Reshaping an antibody Fv against a MerR-type HTH domain

The surface this binder covers is a patch of helix and loop on the HTH merR-type domain-containing protein from Variovorax, a family whose members typically bind DNA and regulate transcription. The binder is an antibody Fv, made of a heavy chain (VH) and a light chain (VL). Everything below, structures and binding effects alike, is computed; nothing has been measured. Residues are numbered sequentially along each chain, not by an antibody scheme.

Target sequence: MQHSEAQRQRITTALTSSRVATHQKLRPNGASTLCGVSKATLLRWEKQREDFPKPARPTPRVTLYDRDRLLAFIEAVQGVPA

Starting design: VH: QVQLQESGPGLVKPSETLSLTCTVSGGSIRQPFISWGWIRQPPGKGLEWIGSIHFDGNTYYNPSLKSRVTISVDTSKNQFSLKMNSMTAADTAVYYCARLRLVVLRGRGRSYSIIVDYWGQGTLVTVSS VL: QSALTQPPSVSGAPGQRVAISCTGSSADIGAGKYVHWYQQLPRTAPKLLIYGNNKRPSGVPDRFSGSQSGTSASLVITGLQPEDEADYFCQSYDGDNFILVFGTGTKVTVL

Backbone model:
């Protein structure tokens, strides 16, 4: 049975994808800059907008926004240039 | 549709401060995913980005000009402004205000860039005695 | 930080094809960065012509096209028309430093 080799290939692929995806997390200053709004507005959107991607809080002092999810949110709200 | 109009003096003496204002009409200056910028063009030459501002006050400057440039926003007047100190003849140019827009792009994943999607008419600023 | 390099001028007869290059460092154009193009008709402000390397905003004729490879981008005008006589600028964005960088500009002359 090649289950262990197939499992190792899936794990290797997942780890490689994770390591190739640099700049996927933004701290509040970076998210504020990307979205063109204040950090207070980001917190307000988190509370009030169901379509806003929730940040991760791995510790009480750290807030991390997923860059790809923020870009998806921006794309959905903004549309394309006319 | 958004329109941008520069206002300010067309003549500035050497060593003095340039002060320009851009009035935004046809839309609010309070727009997420937008920044408001200044770009200049010396006569017969190319374009140089000076700096930009979000409506919440965050600013970004061309490193070569940063020491003498201040950009500000007055959301109650739907305006943003440029001050540039220590003007010299090399600063003679047409000055444009501009709307800078984030665009989401797809390449090897979801990515982005910034474009200028609206420009003012431009105002010539001459630095001369 | 540096300007992107473009030829100062190119020319073509009506109906012909012209190409404008835009060359930067790997920090300017390479590494997944995008190039945008602006047309500046005489005595007017620039206008967005191509964005995201190859996308045309509404109202831009399909004779204008763009591409990017390596540290270089290209704007191509096919079926050149007298009204295409203008200055053309490329632009990139350095997201790490939040800097807009313009090209040196290319004058297109229609013979």
């Amino acid at each position: 049975m090649q289950h262990s080799e197939a499992q190792r290939q899936r794990i290797t692929t997942a780890l490689t994808s994770s390591r190739v995806a640099t700049h996927q997390k933004l701290r509040p200053n970076g998210a504020s800059t990307l979205c063109g709004v204040s950090k207070a507005t980001l917190l307000r959107w988190e509370k009030q907008r169901e379509d806003f991607p929730k940040p991760a809080r791995p510790t009480p002092r750290v807030t991390l926004y997923d860059r790809d999810r923020l870009l998806a949110f921006i794309e959905a709200v903004q549309g394309v240039p006319a | 549709q958004v329109q941008l109009q520069e206002s300010g003096p067309g003549l500035v003496k050497p060593s003095e401060t340039l002060s320009l204002t851009c009035t935004v009409s046809g839309g609010s200056i309070r727009q997420p995913f937008i920044s408001w910028g200044w770009i200049r063009q010396p006569p017969g030459k190319g374009l140089e980005w000076i700096g930009s501002i979000h409506f919440d006050g965050n600013t970004y400057y061309n490193p070569s000009l940063k020491s003498r440039v201040t950009i500000s926003v007055d959301t109650s007047k739907n305006q943003f402004s440029l001050k540039m100190n220590s003007m010299t003849a090399a600063d003679t140019a047409v000055y444009y205000c501009a709307r800078l827009r984030l665009v989401v792009l797809r390449g090897r994943g979801r990515s982005y860039s910034i474009i200028v999607d609206y420009w003012g008419q431009g105002t010539l600023v001459t630095v001369s005695s | 930080q540096s300007a992107l390099t473009q030829p100062p001028s190119v020319s073509g007869a009506p109906g012909q094809r012209v190409a404008i290059s835009c060359t930067g460092s790997s920090a300017d154009i390479g590494a997944g960065k995008y190039v945008h193009w602006y047309q500046q008709l005489p005595r007017t402000a620039p206008k967005l012509l191509i964005y995201g390397n190859n996308k045309r905003p509404s109202g831009v004729p399909d004779r204008f096209s763009g591409s990017q490879s390596g540290t270089s981008a290209s704007l191509v005008i096919t079926g050149l028309q007298p009204e295409d006589e203008a200055d053309y600028f490329c632009q990139s964005y350095d997201g790490d430093n939040f800097i807009l960088v313009f090209g040196t500009g290319t004058k297109v002359t229609v013979l």

The patch has a greasy center, formed by target Leu34, Cys35, Trp45, Leu71, Phe73, Ile74 and Val77. On one side lie the charged residues Arg67, Asp68 and Glu75. On another is a small loop edge, Thr33 and Gly36 to Ser38, and at the far end is the tail, Gln78 to Ala82. In the starting model, VH Phe33 fills the center, CDR-H2 lies along the loop edge, and the long CDR-H3 spans the charged side and the tail. VL adds a few contacts at the margin. Below, binder residues carry a VH or VL label, and each variant is compared with the template, the best design so far.

1. The first variant carries VH Arg101→Lys + VH Arg106→Tyr + VH Ser111→Thr, all in CDR-H3. Its predicted affinity is about level with the starting design, which stays the template. Arg101's side chain hydrogen-bonds to the backbone of target Gln78, Gly79 and Val80; Lys101 keeps only the Val80 bond and loses contact with Pro81. Tyr106 replaces a salt bridge to target Glu75 with a hydrogen bond and surface contact, while Thr111 gains a hydrogen bond to target Arg67. Gains and losses may roughly cancel, but the three effects cannot be separated.

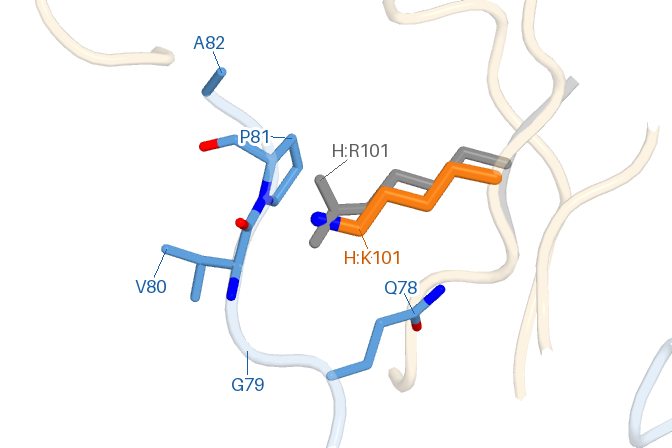
VH Arg101→Lys, with the old side chain in gray, the new one in orange, and target Gln78, Gly79, Val80, Pro81 and Ala82 in blue. These views use one predicted model apiece and draw its polar contacts as dashes; the text goes by what most predictions agree on, which may be fewer bonds.

2. Next comes a single substitution in CDR-H3, VH Leu102→His. This variant ranks worse, so the template is unchanged. Leu102 rests against target Leu34 and Ile74, and its backbone hydrogen-bonds to target Gln78. His102 gives all of that up and touches target Gly36 instead. Nearby, VH Phe33 loses target Phe73 and VH Phe55 loses target Val37, although VH Asn58 gains a hydrogen bond to target Ser32. A likely reason is polarity: histidine is a poorer match than leucine for a greasy surface.

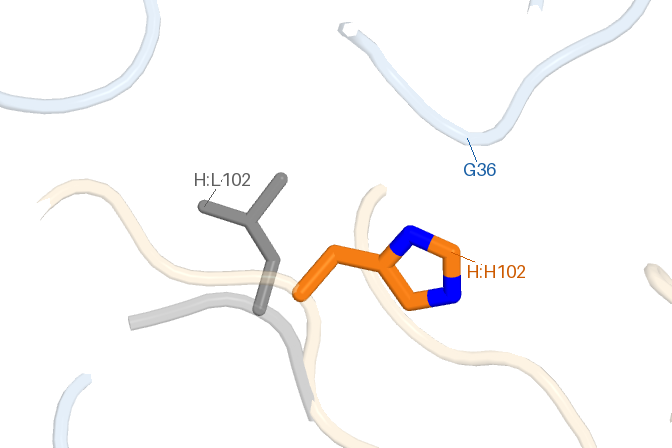
VH Leu102→His near target Gly36, with the old binder laid onto the new pose.

3. VH Ile34→Val changes a CDR-H1 residue beside Phe33. Predicted affinity increases, and this variant becomes the template. Neither Ile34 nor Val34 has a steady contact with the target, and no other contact changes. The substitution removes one carbon from a hydrophobic side chain, but the contacts do not explain why that helps.

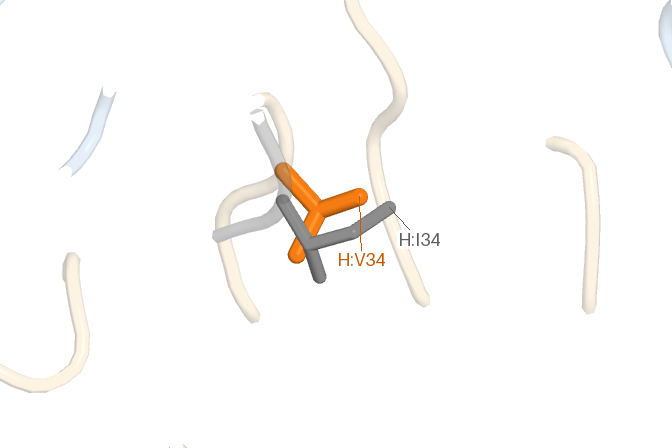
VH Ile34→Val, a position with no target residue close enough to be drawn.

4. Two substitutions come together here, VH Arg110→Tyr in CDR-H3 + VL Pro57→Leu in CDR-L2. The variant ranks better than the template and replaces it. Arg110 forms salt bridges with target Asp68 and Glu75 while lying against Asp68, Leu71 and Ala72. Tyr110 loses the salt bridges but keeps those three neighbors, and its backbone hydrogen-bonds to target Arg67. On VL, Pro57 only grazes target Pro81 and Ala82, whereas Leu57 settles against Ala82. The added hydrophobic character may outweigh the lost charge pairing, though the model does not show which substitution matters more.

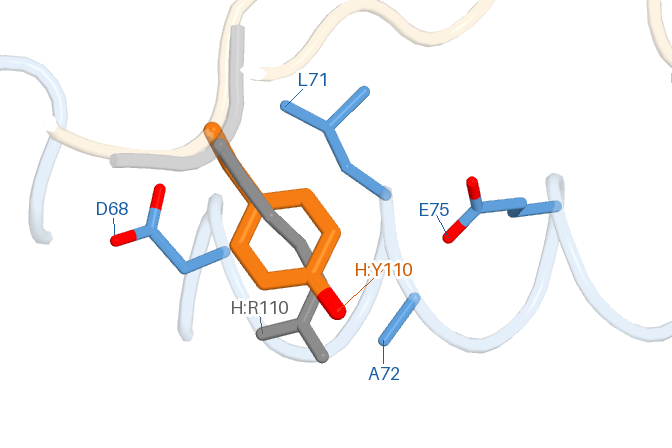
VH Arg110→Tyr beside target Asp68, Leu71, Ala72 and Glu75.

5. VH Arg101→Ile tests the tail contact by itself. Predicted affinity is lower, and the template stands. In this template, Arg101's side chain hydrogen-bonds to the backbone of target Gln78 and Gly79 and lies against Pro81. Ile101 merely brushes Gln78 and Pro81. The simplest inference is that an isoleucine side chain cannot form hydrogen bonds, so the exposed backbone of the tail loses its partner.

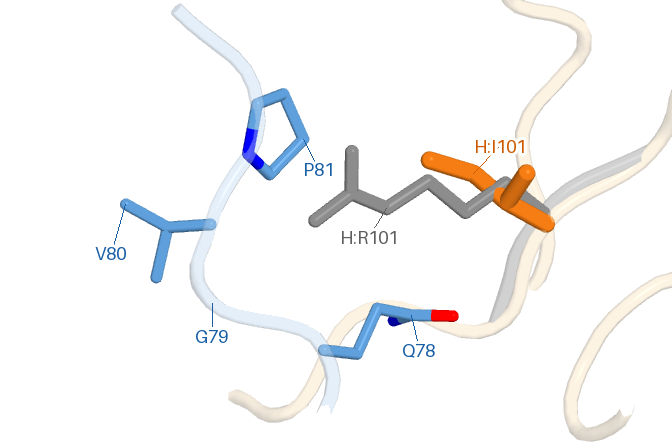
VH Arg101→Ile beside target Gln78, Gly79, Val80 and Pro81.

6. VH Ser111→Asp places a negative charge in CDR-H3. The result ranks worse, and the template is kept. Ser111 has only slight contact with target Arg67 and Leu71. Asp111 gains a good deal: a salt bridge with Arg67, a backbone-to-backbone hydrogen bond with target Ser18, and contact with Val20 and Leu71. However, it also sits close to target Asp68, and across the interface VH His54 and VH Tyr60 both lose target Thr33. Repulsion between the two like charges may be part of the cost.

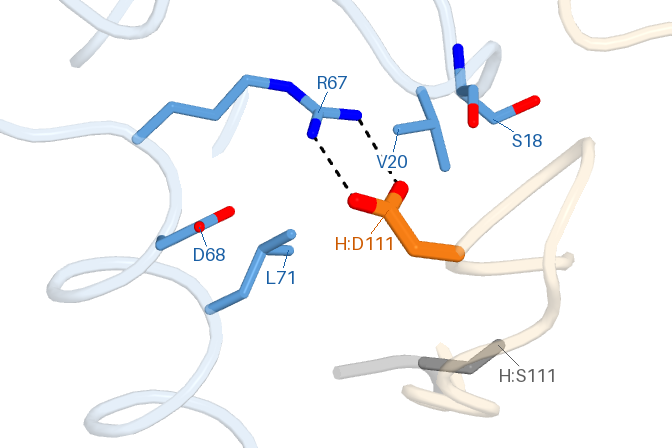
VH Ser111→Asp beside target Ser18, Val20, Arg67, Asp68 and Leu71.

7. The next variant pairs VH His54→Phe, in CDR-H2, + VH Ser111→Asp. Its predicted affinity is far lower than the template's, which remains in place. Asp111 again pairs with target Arg67 and again lies near Asp68. Phe54 keeps target Gly36 but not Thr33, and the whole binder shifts in the model. With that shift, VH Asp56 loses target Val37 and Ser38, including its side chain's hydrogen bond to the Ser38 backbone. The same clash of negative charges may contribute, but this pair says little about Phe54 itself.

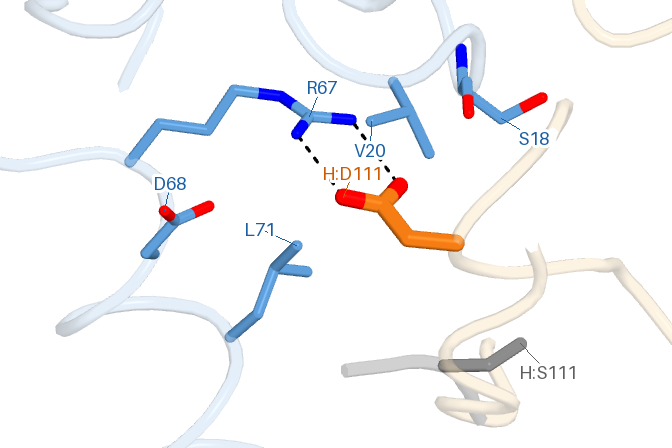
VH Ser111→Asp, as modelled alongside VH His54→Phe, beside target Ser18, Val20, Arg67, Asp68 and Leu71.

8. Three CDR-H2 substitutions follow, VH His54→Phe + VH Asp56→Ser + VH Tyr60→Phe. Together they rank better than the template, and all three are carried forward. Phe54 touches target Thr33 and Gly36, just as His54 does. Ser56 keeps contact with target Ser38 but loses Val37 and the hydrogen bond to the Ser38 backbone. Phe60 still lies against Thr33 without Tyr60's hydrogen bond to it. VH Arg101 regains contact with target Gln78. A less polar CDR-H2 may suit this edge, yet the contacts alone would not predict a gain.

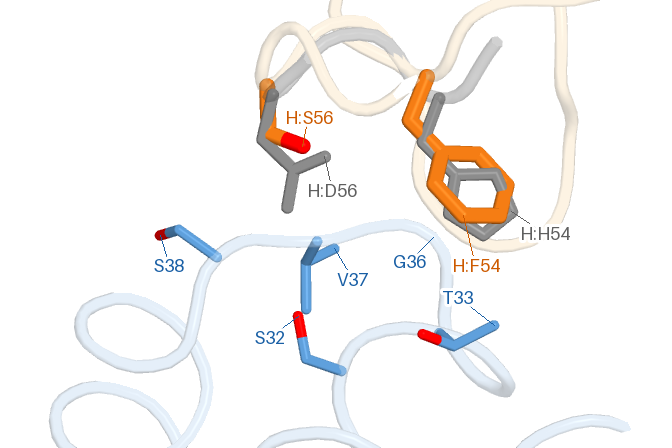
VH His54→Phe and VH Asp56→Ser beside target Ser32, Thr33, Gly36, Val37 and Ser38.

9. This variant combines VH Tyr112→Leu in CDR-H3 + VL Tyr51→Phe in the framework + VL Ser58→Asp in CDR-L2. Predicted affinity decreases sharply, so the template is retained. At the changed positions little seems wrong: Leu112 still meets target Leu34 and Leu71, Phe51 still meets Pro81, and Asp58 gains a backbone-to-backbone hydrogen bond with Ala82. The losses lie elsewhere, where VH Phe54 leaves target Thr33 and VH Phe55 leaves Val37. Losing the broad aromatic ring at VH 112 is one possible cause, but the trio cannot be untangled.

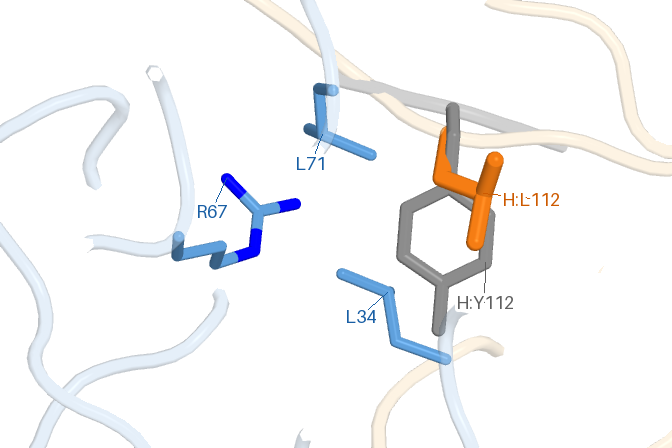
VH Tyr112→Leu beside target Leu34, Arg67 and Leu71.

10. VH Gly109→Asn, in CDR-H3, is joined by VL Leu57→Asp + VL Ser58→Asp, both in CDR-L2. The variant ranks worse and the template does not change. Leu57 lies against target Pro81 and Ala82; none of the three new side chains holds a steady target contact. VH Arg101 also loses its grip on target Gln78, Gly79 and Pro81. Two acidic side chains are probably a poor match for the nonpolar Pro81 and Ala82, although Asn109 may share the blame.

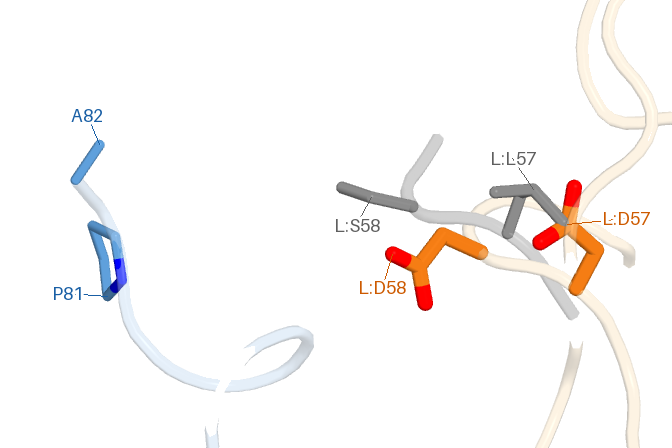
VL Leu57→Asp and VL Ser58→Asp beside target Pro81 and Ala82.

11. VH Ser56→Leu enlarges one CDR-H2 side chain. Predicted affinity is lower, leaving the template as it was. Ser56 touches only target Ser38, while Leu56 reaches both Ser38 and Val37, and VH Pro32 gains Val37 as well. Against that, VH Phe60 loses target Thr33. The bulkier side chain may disturb its neighbors in this shallow spot, so extra local contact does not bring a better rank.

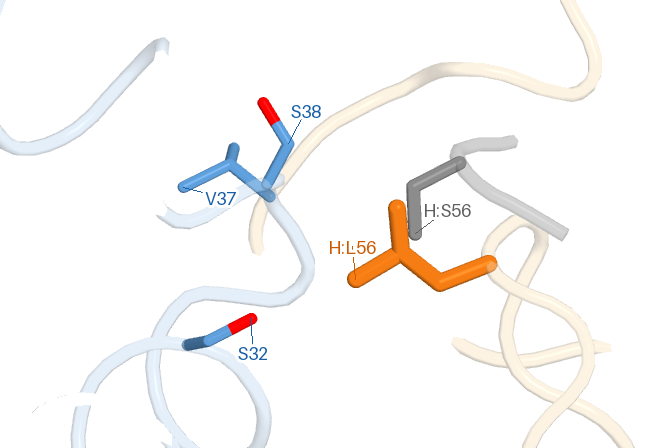
VH Ser56→Leu beside target Ser32, Val37 and Ser38.

12. Here three aromatic residues are replaced at once, VH Phe55→Ser + VH Tyr112→Lys + VL Tyr51→Glu. The variant ranks far worse, and the template holds. In the template these residues touch target Val37, then Leu34 and Leu71, then Pro81. The model gives no trustworthy placement for the variant, so its new contacts cannot be read. Exchanging three aromatic side chains for polar or charged ones on nonpolar neighbors is a plausible reason, with no way to divide it among them.

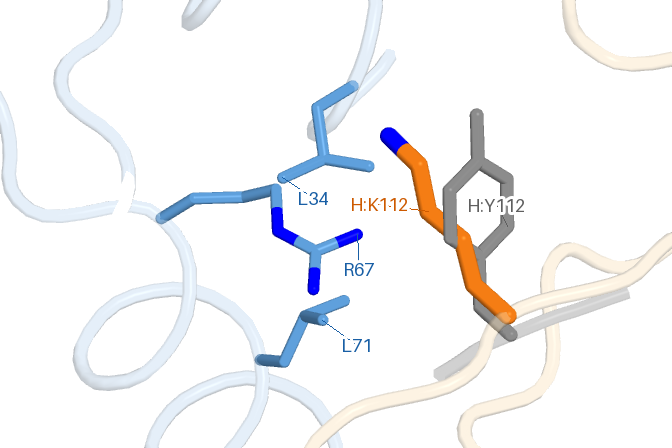
VH Tyr112→Lys, laid onto the earlier design's pose, near target Leu34, Arg67 and Leu71.

13. VH Phe54→His + VH Phe60→Tyr + VH Tyr110→Arg bring back three side chains from the starting design. Predicted affinity decreases, and the template stays. His54 keeps target Thr33 and Gly36, Tyr60 recovers its hydrogen bond to Thr33, and Arg110 recovers its salt bridges with target Asp68 and Glu75. The Tyr110 backbone bond to target Arg67 is lost. More polar contacts thus come with a worse rank, perhaps because the aromatic versions are less costly to strip of water.

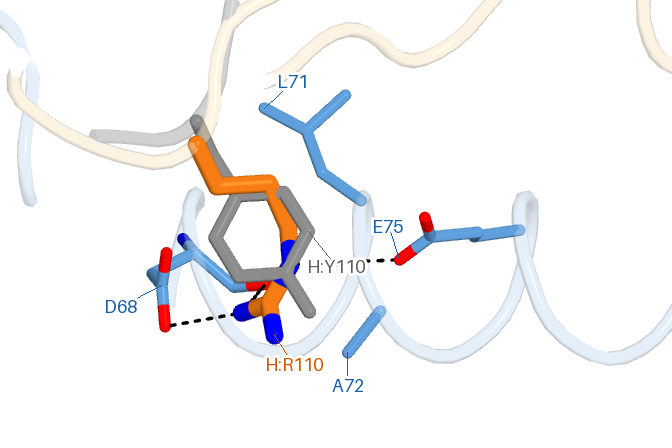
VH Tyr110→Arg beside target Asp68, Leu71, Ala72 and Glu75.

14. Two light-chain substitutions are tried next, VL Ser58→Arg + VL Phe98→Ile, the second in CDR-L3. The variant is predicted to bind about as well as the template, which is not replaced. Arg58 grazes target Ala82 much as Ser58 does. Phe98 lies against target Thr33, while the smaller Ile98 only skims it. These contacts are marginal, which may be why little changes.

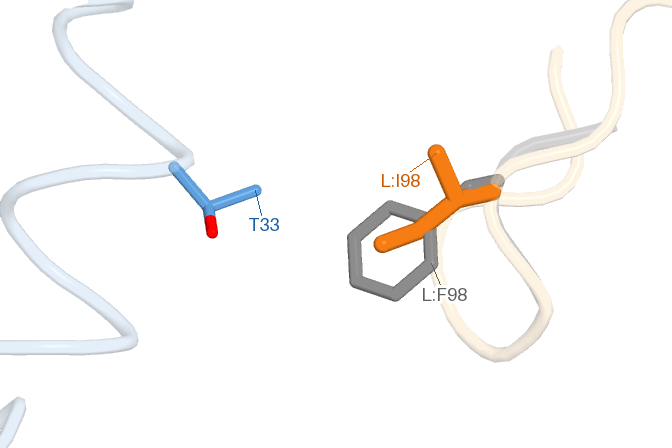
VL Phe98→Ile beside target Thr33.

15. VL Tyr51→Phe appears alone this time. It ranks level with the template, which is kept. Both side chains rest against target Pro81, and no other contact changes. The tyrosine hydroxyl seems to add little here, so this substitution is unlikely to account by itself for the sharp drop seen when it accompanied VH Tyr112→Leu.

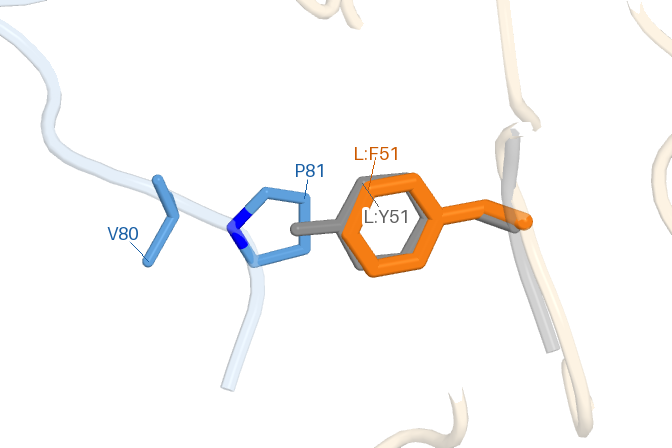
VL Tyr51→Phe beside target Val80 and Pro81.

16. VH Phe33→Ile + VH Phe55→Arg alters one residue in CDR-H1 and one in CDR-H2. Predicted affinity is far lower, and the template remains. Phe33 reaches target Cys35, Trp45, Phe73, Ile74, Val77 and Gln78, with a backbone-to-backbone hydrogen bond to Cys35; Phe55 covers target Val37. The variant's pose is too uncertain to show what replaces these contacts. Losing aromatic surface at both positions is the likeliest reason, but their shares are unknown.

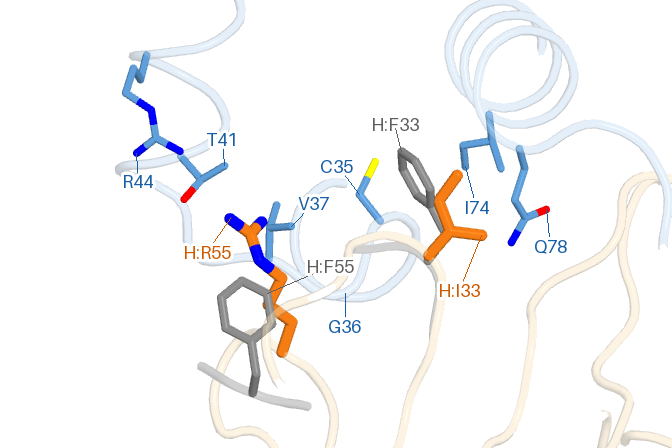
VH Phe33→Ile and VH Phe55→Arg, laid onto the earlier design's pose, near target Cys35, Gly36, Val37, Thr41, Arg44, Ile74 and Gln78.

17. VH Pro32→Leu + VH Phe33→Met changes two neighbors in CDR-H1. This variant ranks far worse than the template. Pro32 sits against target Trp45, which Leu32 hardly meets. Met33 still reaches much of the greasy center but loses target Cys35, and its backbone now bonds to Gln78. VH Leu102 in turn loses Ile74 and its own backbone bond to Gln78. A flexible methionine may fill this site less well than a flat aromatic ring, though Leu32 could also be responsible.

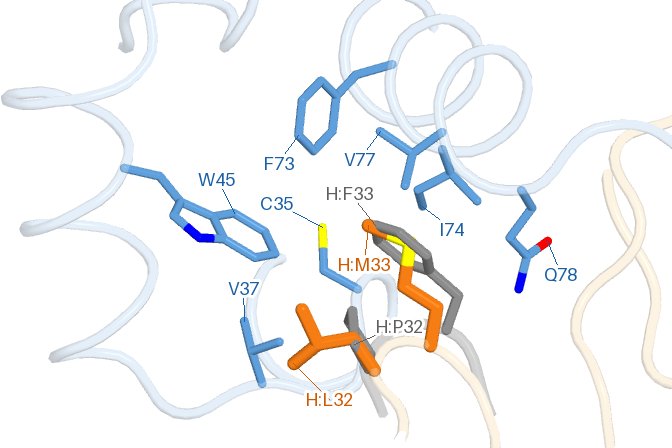
VH Pro32→Leu and VH Phe33→Met near target Cys35, Val37, Trp45, Phe73, Ile74, Val77 and Gln78.

The best design overall is therefore the template set by the three CDR-H2 substitutions. Relative to the start it carries VH Ile34→Val, His54→Phe, Asp56→Ser, Tyr60→Phe and Arg110→Tyr, with VL Pro57→Leu, and its predicted affinity is far higher.

Final design: VH: QVQLQESGPGLVKPSETLSLTCTVSGGSIRQPFVSWGWIRQPPGKGLEWIGSIFFSGNTFYNPSLKSRVTISVDTSKNQFSLKMNSMTAADTAVYYCARLRLVVLRGRGYSYSIIVDYWGQGTLVTVSS VL: QSALTQPPSVSGAPGQRVAISCTGSSADIGAGKYVHWYQQLPRTAPKLLIYGNNKRLSGVPDRFSGSQSGTSASLVITGLQPEDEADYFCQSYDGDNFILVFGTGTKVTVL

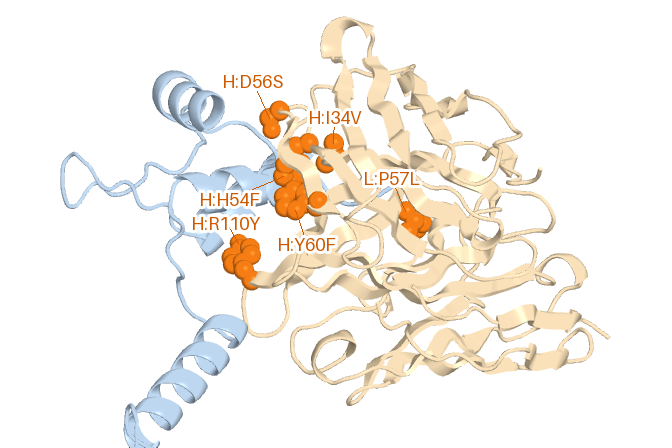
The whole final complex, target in pale blue and binder in pale orange, with the side chains that differ from the start shown as orange spheres.

What does this target want from a binder? The predictions favor a hydrophobic, largely aromatic core. VH Phe33 appears to be its anchor in the greasy center, although it was only ever changed along with a neighbor or VH Phe55. VH Leu102 has clearer support: histidine there, tested alone, ranks worse. Aromatic residues also look preferable at VH 55 and 112, with the caution that every test of them came in combination.

Along the loop edge, the predictions favor phenylalanine at VH 54 and 60 with a small serine at VH 56, as a set; only the harm from leucine at 56 is shown separately. At the tail, VH 101 needs a side chain that can hydrogen-bond to the target's backbone. Arginine does this, lysine may suffice, and isoleucine does not. VL 51 can be tyrosine or phenylalanine, and leucine at VL 57 suits Pro81 and Ala82.

Avoid aspartate at VH 111, where target Asp68 is close, and be wary of acidic residues in CDR-L2 facing the tail. Salt bridges deserve no automatic preference either: tyrosine at VH 110 appears in the better-ranked designs despite giving up two of them, though never in isolation. Finally, count a new contact as a gain only if the neighboring contacts survive it.